Mutating a nanobody against a DUF2922 protein

A helix, the loop that follows it and neighbouring strands form the surface this nanobody covers on its target, a DUF2922 domain-containing protein from Abiotrophia. Nothing here is measured in a laboratory: all structures and outcomes are computed.

Target, possibly one domain of the protein: MAEVKTTKKLDLNFKAADGKSKKISLAHAKDNLDANTVKSAMDTIVAKNIFEKDSVDQYASAKNANMVTRSVEEIYKAEN

Starting nanobody: QVQLVESGGGSVQAGGSLRLSCAASGNISSFTVVGWFRQAPGKEREGVAALLTPLEITYYADSVKGRFTVSLDNAKNTVYLQMNSLKPEDTALYYCAADTSPSRRGGFRAGYWDYWGQGTQVTVSA

In silico complex, binder last:
């Protein structure tokens, strides 16, 4: 068995001021992120309102954060 | 006492690239957010891009998305703005700003940012 390629994304899930769900995905997230660090970053996003668009707060409240792992094992590769 | 110093501005023809630097005198990872603003002649100052230091989360204004990239170099205590595919409408005085407050709400409103650089001029000729 050859080496398995694994990628991780950290999905930060929010609610916008109009009630719609919003997500920020961070590629190449570190393996050992502390939950308090993630919560602090999400609280900062909510508090700062940097991502406001058309007078609608896009990230009005935090919902949750998920670490999403994808693993790919190549078991055949054609030459040319 | 934190000072921000921009550099890298200049004149370039449309389609060209420039990289702006924002060097901080203090520990740049102690800021909550670092942002880039610009002000064109006769226009209000607008936010261009931001980087939130805890996870290096980035934001870009729609007008620059896909063309500009913000990045952080902790070793050099510097934030960069890589500007590619420049257009004449990107002509402006570009400012680096930082906010250390975890709770201050204001988005890209200039009065809610603690520290500002002096600005660096970017001019894009048709």

Numbering runs sequentially along each chain, not by an antibody scheme. Every mutation is in the binder, and each variant is built on and compared with the reference, the best design so far.

1. What comes of mutating isoleucine 28 to leucine and valine 34 to isoleucine in CDR1, with proline 54 to leucine in CDR2? Result: The set is predicted to be helpful and becomes the reference. Pro54 only grazes target Ala41, whereas Leu54 lies against Thr37, Ser40 and Ala41 on the target helix. Binder Leu52 also gains target Thr44. Positions 28 and 34 make no lasting contact before or after. Better coverage of the helix may explain the gain, but no mutation is isolated.

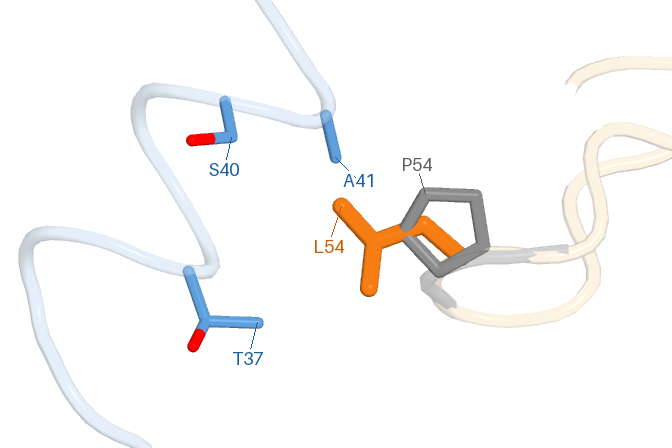
Proline 54 to leucine beside target Thr37, Ser40 and Ala41, with the old side chain gray, the new one orange and target residues blue. Throughout, dashed lines are the polar contacts of just the one model drawn; only those that persist from model to model count as bonds in the text.

2. How does the binder fare with tyrosine 59 to phenylalanine in CDR2 and arginine 104 to tryptophan in CDR3? Result: This pair is predicted to be harmful. In the reference, binder Tyr59 rests on target Ile50 and Phe51, and the Arg104 backbone hydrogen-bonds to target Lys48. The variant cannot be placed reliably, so either the missing hydroxyl or the bulky indole could be responsible.

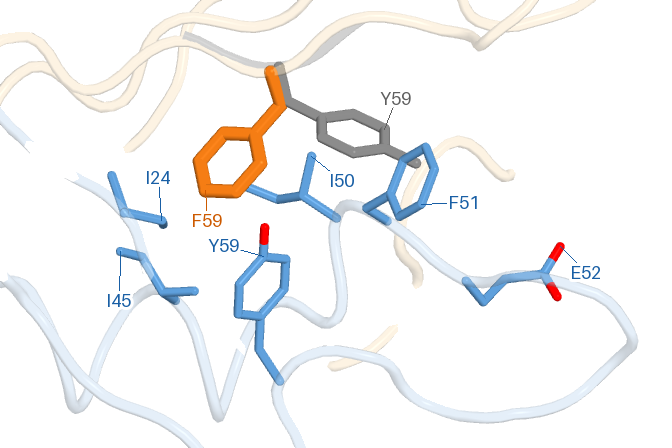
Tyrosine 59 to phenylalanine, with target Ile24, Ile45, Ile50, Phe51 and nearby residues.

3. What happens in CDR2 with leucine 52 to arginine and leucine 54 to isoleucine? Result: The prediction is strongly harmful. Leu52 normally sits on target Thr44 and Ile45, and Leu54 on Thr37, Ser40 and Ala41, but no trustworthy pose emerges for the variant. A long, charged side chain plausibly suits the largely nonpolar site at 52 poorly, although the altered branching at 54 may contribute.

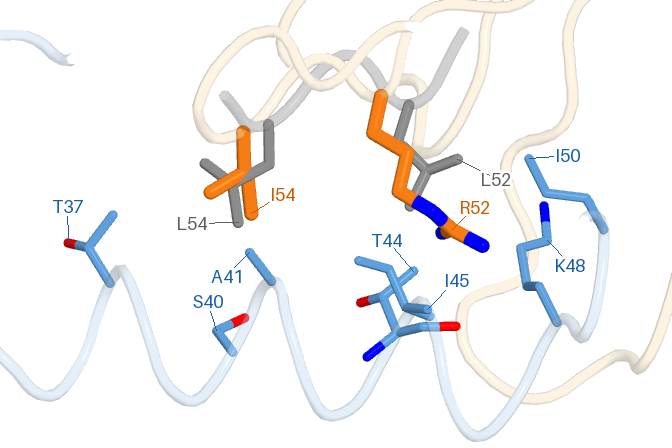
Leucine 52 to arginine and leucine 54 to isoleucine, with target residues including Ala41, Thr44 and Ile45.

4. What does arginine 104 to lysine do on its own? Result: It is predicted to be harmless, and the reference stands. Lys104 keeps the hydrogen bond to target Lys48, as expected for a bond made by the binder's backbone, and it keeps the positive charge. Neighbouring Arg105 loses its hydrogen bond to the backbone of target Val46 at no evident cost.

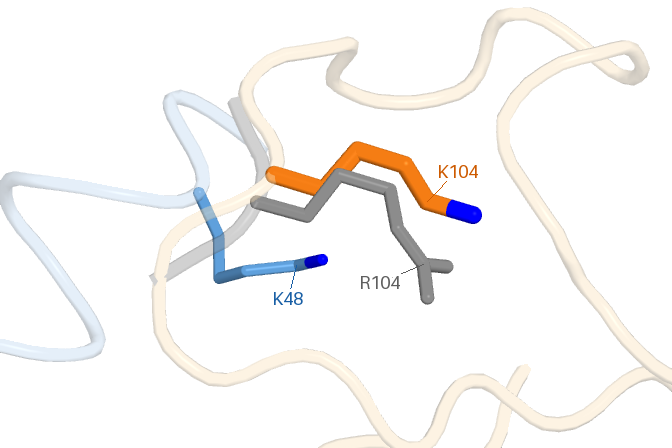
Arginine 104 to lysine beside target Lys48.

5. And arginine 105 to proline, one step along CDR3? Result: Harmless, by prediction, so the reference stays. Arg105 bonds to the backbone of target Val46, leans on Asn49 and forms a salt bridge with Asp57. Proline gives all this up and merely brushes target Ala47 and Lys48. Such polar contacts may add little because water competes for them.

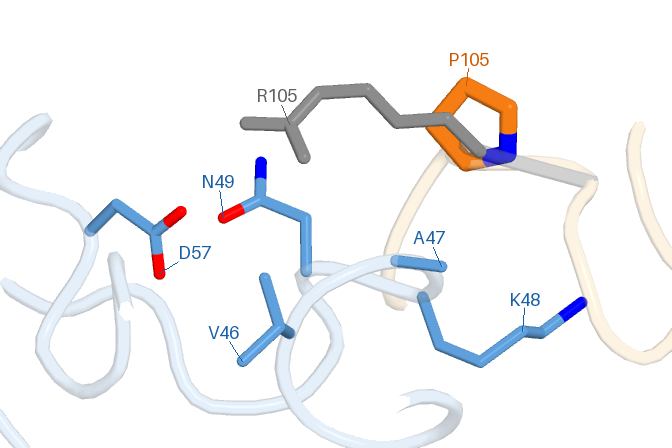
Arginine 105 to proline, with target Val46, Ala47, Lys48, Asn49 and Asp57.

6. What follows from returning leucine 54 to proline while mutating glycine 107 to leucine in CDR3? Result: Together they are predicted to be harmful. The reference has Leu54 on the target helix and a backbone-to-backbone hydrogen bond between Gly107 and target Lys48; the variant's placement is uncertain. Proline offers less surface, and leucine cannot adopt every backbone shape open to glycine, so either could matter.

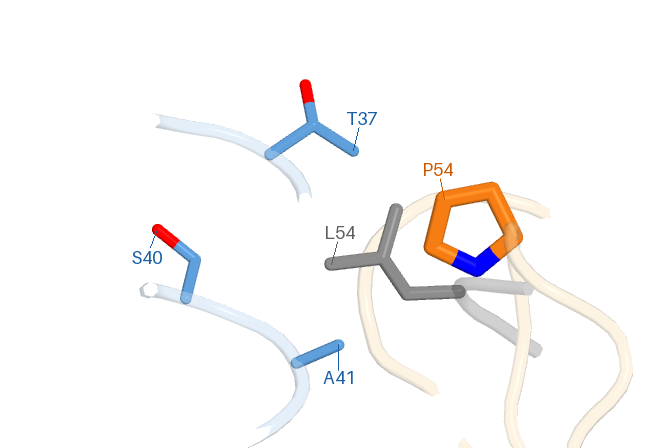
Leucine 54 to proline, with target Thr37, Ser40 and Ala41.

7. What is the effect of leucine 52 to valine alone? Result: This mutation is predicted to be helpful and is carried forward. Val52 keeps target Thr44 and Ile45 and adds Ala41. Elsewhere, binder Thr32 meets target Thr44, Ala61 meets target Phe51, and Asp62 forms a salt bridge with target Lys22. Binder Val33 and Tyr59 leave target Ile50, and Leu55 leaves Ala41. The shorter hydrophobic side chain seems to let the binder settle into a better position.

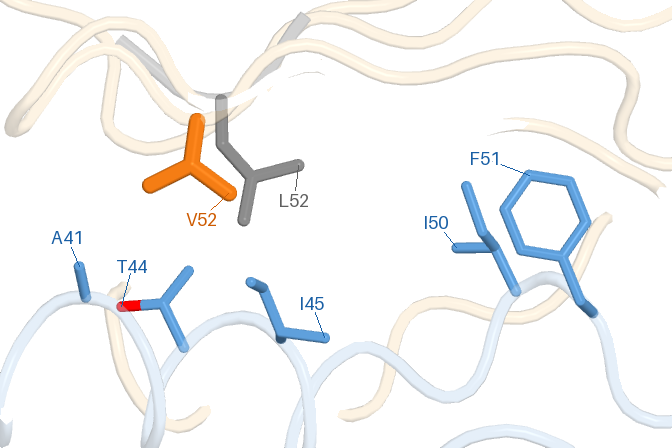
Leucine 52 to valine, with target Ala41, Thr44, Ile45, Ile50 and Phe51.

8. How do threonine 32 to valine in CDR1, plus serine 103 to phenylalanine and glycine 106 to serine in CDR3, work out? Result: The trio is predicted to be harmless and is not kept. Val32 touches target Thr44 more lightly than threonine does. Phe103, like the serine, only skims the helix end near target Ala47, while Ser106 gains a main-chain hydrogen bond with Lys48. Small gains and losses may cancel.

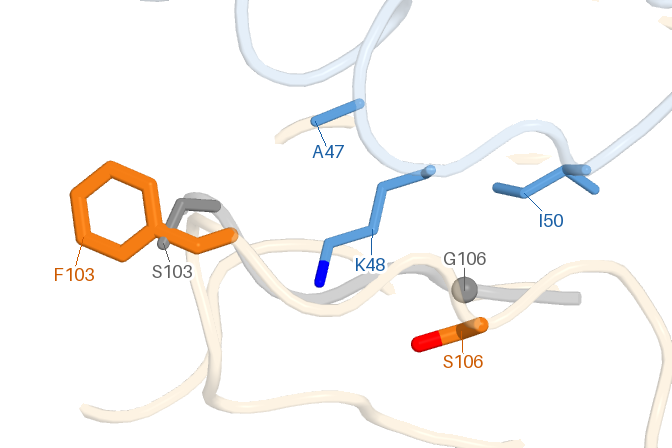
Glycine 106 to serine and serine 103 to phenylalanine, with target Ala47, Lys48 and Ile50.

9. What about tyrosine 59 to asparagine? Result: A harmful change is predicted. In the current reference, the binder's ring lies against target Ile24, Ile45, Phe51 and the target's own Tyr59. Asparagine keeps the latter two and hydrogen-bonds to that tyrosine, but loses the isoleucines. Binder Val52 also loses target Ile45, and the Asp62 salt bridge breaks. Despite new contacts elsewhere, a small polar group apparently cannot replace a ring in this hydrophobic patch.

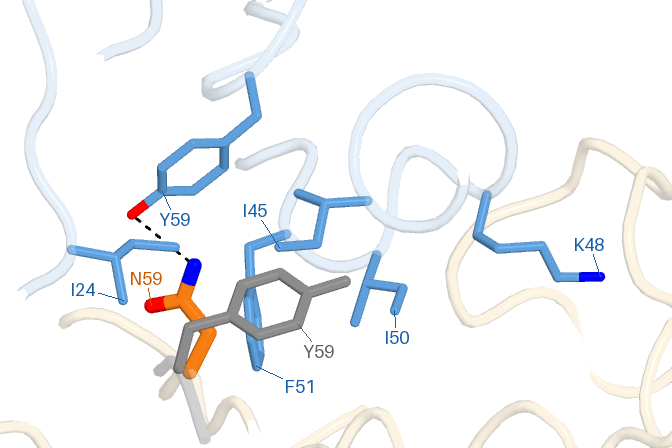
Tyrosine 59 to asparagine, with target Ile24, Ile45, Phe51, Tyr59 and nearby residues.

10. What do serine 103 to phenylalanine and glycine 106 to serine do with Thr32 left in place? Result: They are predicted to be harmless, leaving the reference unchanged. Both positions stay on the fringe, in faint contact with target Ala47 and Lys48. The Ser106 hydrogen bond of variant 8 does not recur, and the phenyl ring seems to find nowhere to bury itself.

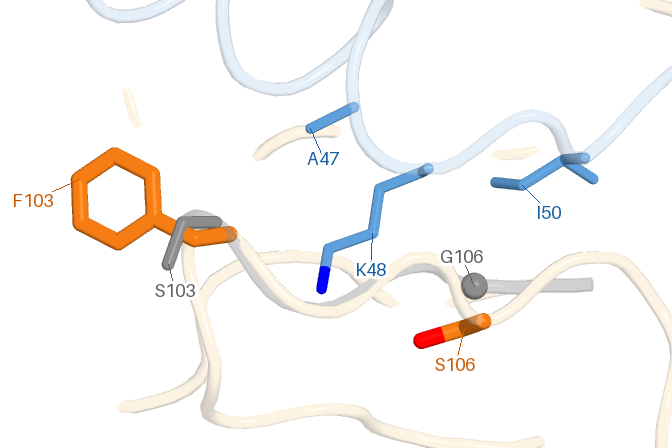
Glycine 106 to serine and serine 103 to phenylalanine near target Ala47, Lys48 and Ile50.

11. How does glycine 106 to phenylalanine compare? Result: The prediction is again harmless, and the reference holds. Phe106 loses glycine's light touch on target Ala47 and Lys48, suggesting that the ring sits in solvent. Binder Gly107 loses its bond to Lys48, and binder Lys65 approaches the like-charged target Lys22. That Gly107 bond therefore appears dispensable by itself.

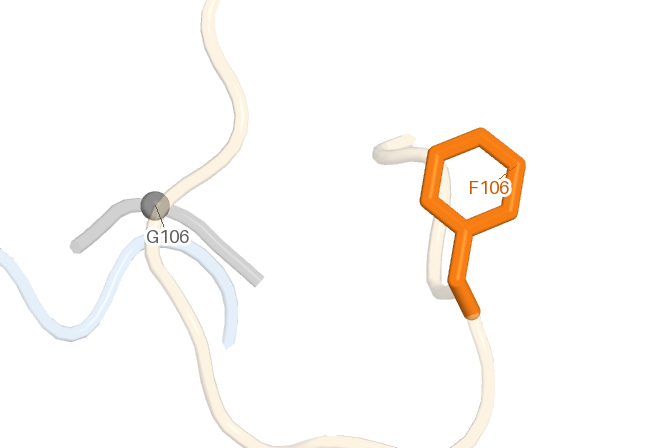
Glycine 106 to phenylalanine, with the old binder overlaid on the new pose and no target residue near enough to draw.

12. What happens with arginine 105 to isoleucine and phenylalanine 108 to methionine, both in CDR3? Result: The pair is predicted to be harmless and is set aside. By now Arg105 only grazes target Ala47 and Lys48, and Phe108 only grazes Ile50. Neither replacement keeps a steady contact, but there seems to be little to lose.

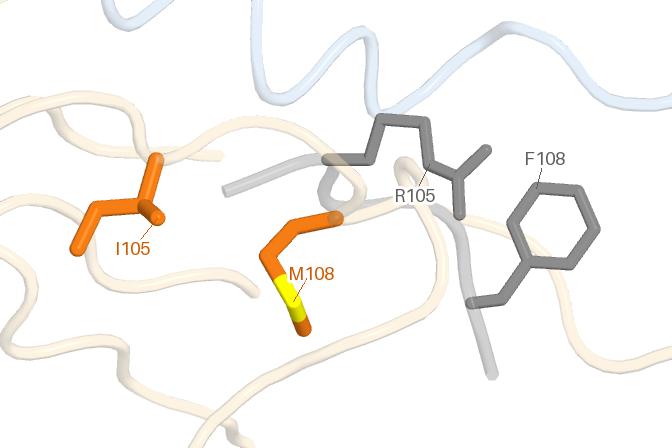
Phenylalanine 108 to methionine and arginine 105 to isoleucine, with the old binder overlaid on the new pose and no target residue within drawing range.

13. What comes of glycine 106 to serine together with phenylalanine 108 to arginine? Result: This combination is predicted to be helpful, and both mutations enter the reference. Ser106 brushes target Ala47 and Lys48 just as glycine does. Position 108 trades faint contact with target Ile50 for faint contact with Asn49 and Glu52. Attraction between arginine and that glutamate is plausible, but no salt bridge appears, and such light contacts do not fully explain the gain.

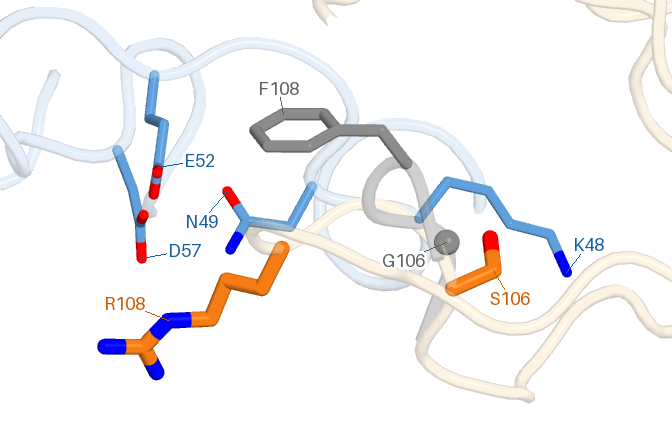
Phenylalanine 108 to arginine and glycine 106 to serine near target Lys48, Asn49, Glu52 and Asp57, with the old binder overlaid on the new pose.

14. How does the design respond to valine 33 to tryptophan in CDR1, tyrosine 59 to valine and serine 106 to methionine? Result: These are predicted to be very harmful. Val33 rests on target Lys48; tryptophan spreads onto Thr44, Ile45 and Ile50 too, and bonds to the Thr44 backbone. Val59 loses target Ile45, and Met106 has no stable contact. The backbones of binder Ser101, Arg104 and Gly107 all lose their bonds to Lys48. Tryptophan may crowd out CDR3, though the smaller residue at 59 is also suspect.

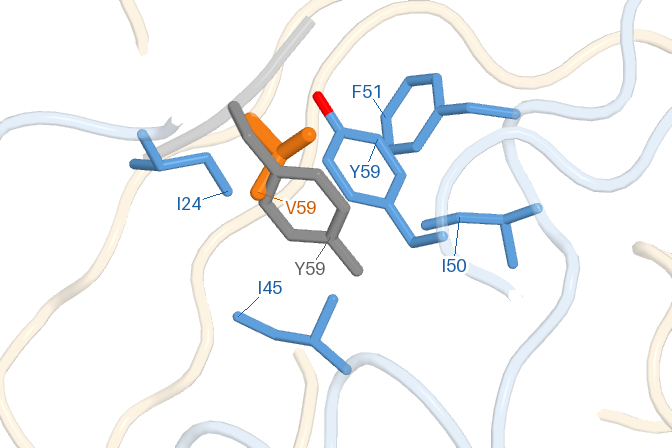
Tyrosine 59 to valine, with target Ile24, Ile45, Ile50, Phe51 and Tyr59.

15. What about threonine 32 to serine, arginine 105 to tryptophan and glycine 107 to phenylalanine? Result: Strongly harmful is the prediction. Ser32 has a weaker hold on target Thr44, and Trp105 remains peripheral. Phe107 loses glycine's backbone bond to target Lys48, and Arg104 loses its bond too. As in variant 6, a bulky residue at 107 may distort the loop, but neither variant tests it alone.

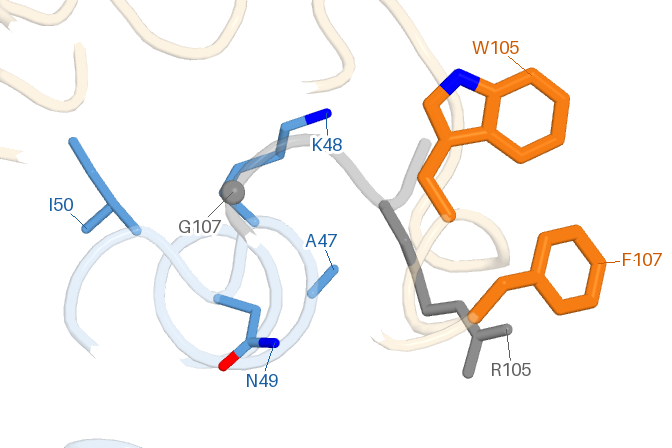
Arginine 105 to tryptophan and glycine 107 to phenylalanine, with target Ala47, Lys48, Asn49 and Ile50.

16. What does arginine 108 to leucine do? Result: It is predicted to be harmful. Leucine leaves target Asn49 and Glu52 and skims Ile50, much as the original phenylalanine does. Since Ser106 is retained, this points to arginine as a contributor in variant 13, perhaps through its charge near the acidic Glu52.

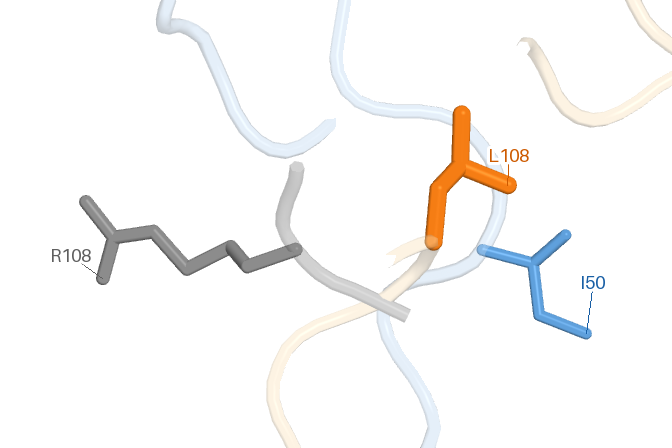
Arginine 108 to leucine near target Ile50, with the old binder overlaid on the new pose.

17. What follows from tyrosine 59 to tryptophan, arginine 108 to lysine and arginine 109 to tyrosine? Result: The three are predicted to be harmful. Trp59 covers the same target residues as tyrosine, Lys108 loses touch with Asn49 and Glu52, and position 109 has no persistent contact either way. Binder Arg104 and Gly107 lose their bonds to target Lys48, while Ser103 gains one. A rearranged, less positive CDR3 or the larger ring could be the cause.

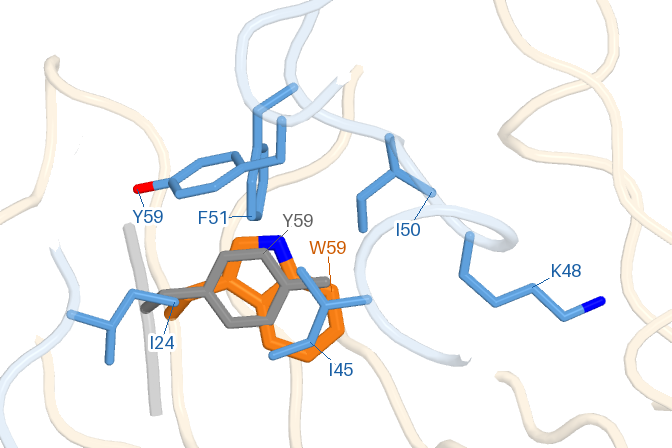
Tyrosine 59 to tryptophan, with target Ile24, Ile45, Phe51, Tyr59 and nearby residues.

18. What is the effect of valine 33 to arginine? Result: This single mutation is predicted to be severely harmful. Arg33 still lies against target Lys48 and adds a hydrogen bond to its backbone, but binder Arg104 and Gly107 lose theirs to that lysine. The arginine brings a like charge and, as with tryptophan in variant 14, extra bulk that probably disturbs the grip of CDR3.

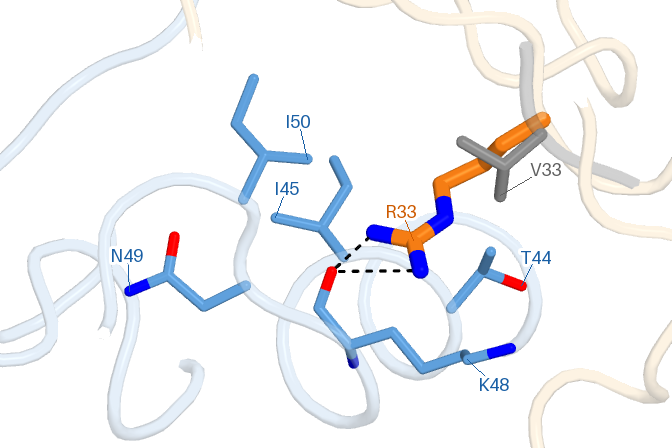
Valine 33 to arginine, with target Thr44, Ile45, Lys48, Asn49 and Ile50.

19. How does leucine 54 to threonine turn out? Result: The swap is predicted to be harmless, and Leu54 stays. Threonine keeps target Ala41 but loses Thr37 and Ser40, while binder Val52 picks up Ala41 and Asp99 presses against target Lys48. Leucine's wider reach thus seems optional, which cautions against crediting it for variant 1.

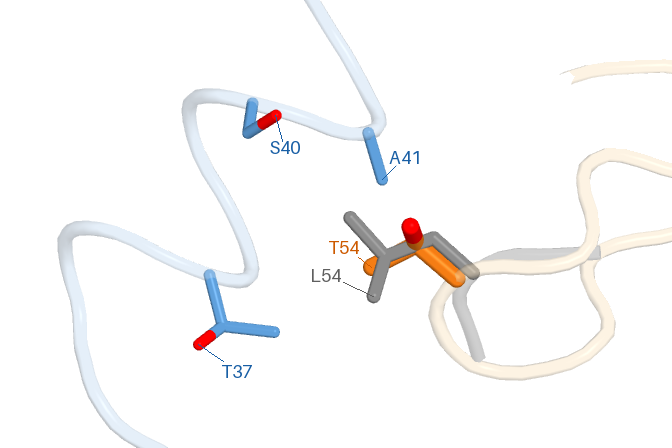
Leucine 54 to threonine, with target Thr37, Ser40 and Ala41.

The best design is variant 13, carrying Leu28, Ile34, Val52, Leu54, Ser106 and Arg108. It is predicted to be far better than the start, with moderate confidence in the modelled interface.

Final nanobody: QVQLVESGGGSVQAGGSLRLSCAASGNLSSFTVIGWFRQAPGKEREGVAALVTLLEITYYADSVKGRFTVSLDNAKNTVYLQMNSLKPEDTALYYCAADTSPSRRSGRRAGYWDYWGQGTQVTVSA

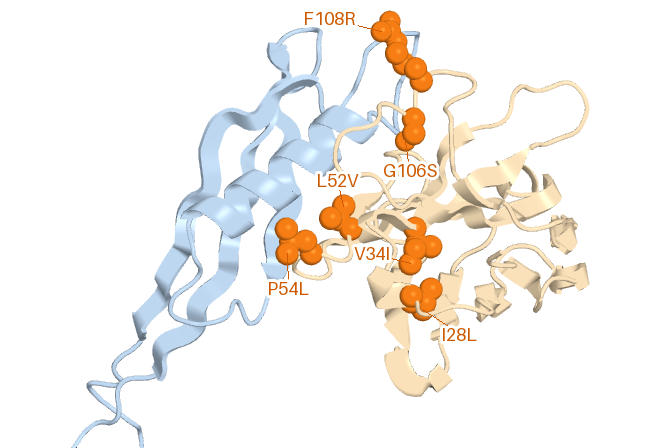
The final complex, with the target pale blue, the binder pale orange and side chains that differ from the start as orange spheres.

The predictions favor a largely hydrophobic CDR2 spread across the target's helix and strands. Binder position 52 does best with compact valine against target Thr44 and Ile45, and position 59 with tyrosine against target Ile24, Ile45, Phe51 and Tyr59. Position 54 accepts leucine or threonine. Binder Leu55 and Ile57, never mutated here, extend this surface.

The other anchor is target Lys48, held by a salt bridge from binder Asp99 and by the backbones of Ser101, Arg104 and Gly107. Around it the predictions favor small, uncharged valine at 33, arginine at 108 near target Glu52 and, less certainly, glycine at 107. Binder positions 103, 105 and 106 tolerate varied side chains. The changes to avoid are bulk or positive charge at 33, a small polar residue at 59, leucine at 108 and probably a long, charged residue at 52.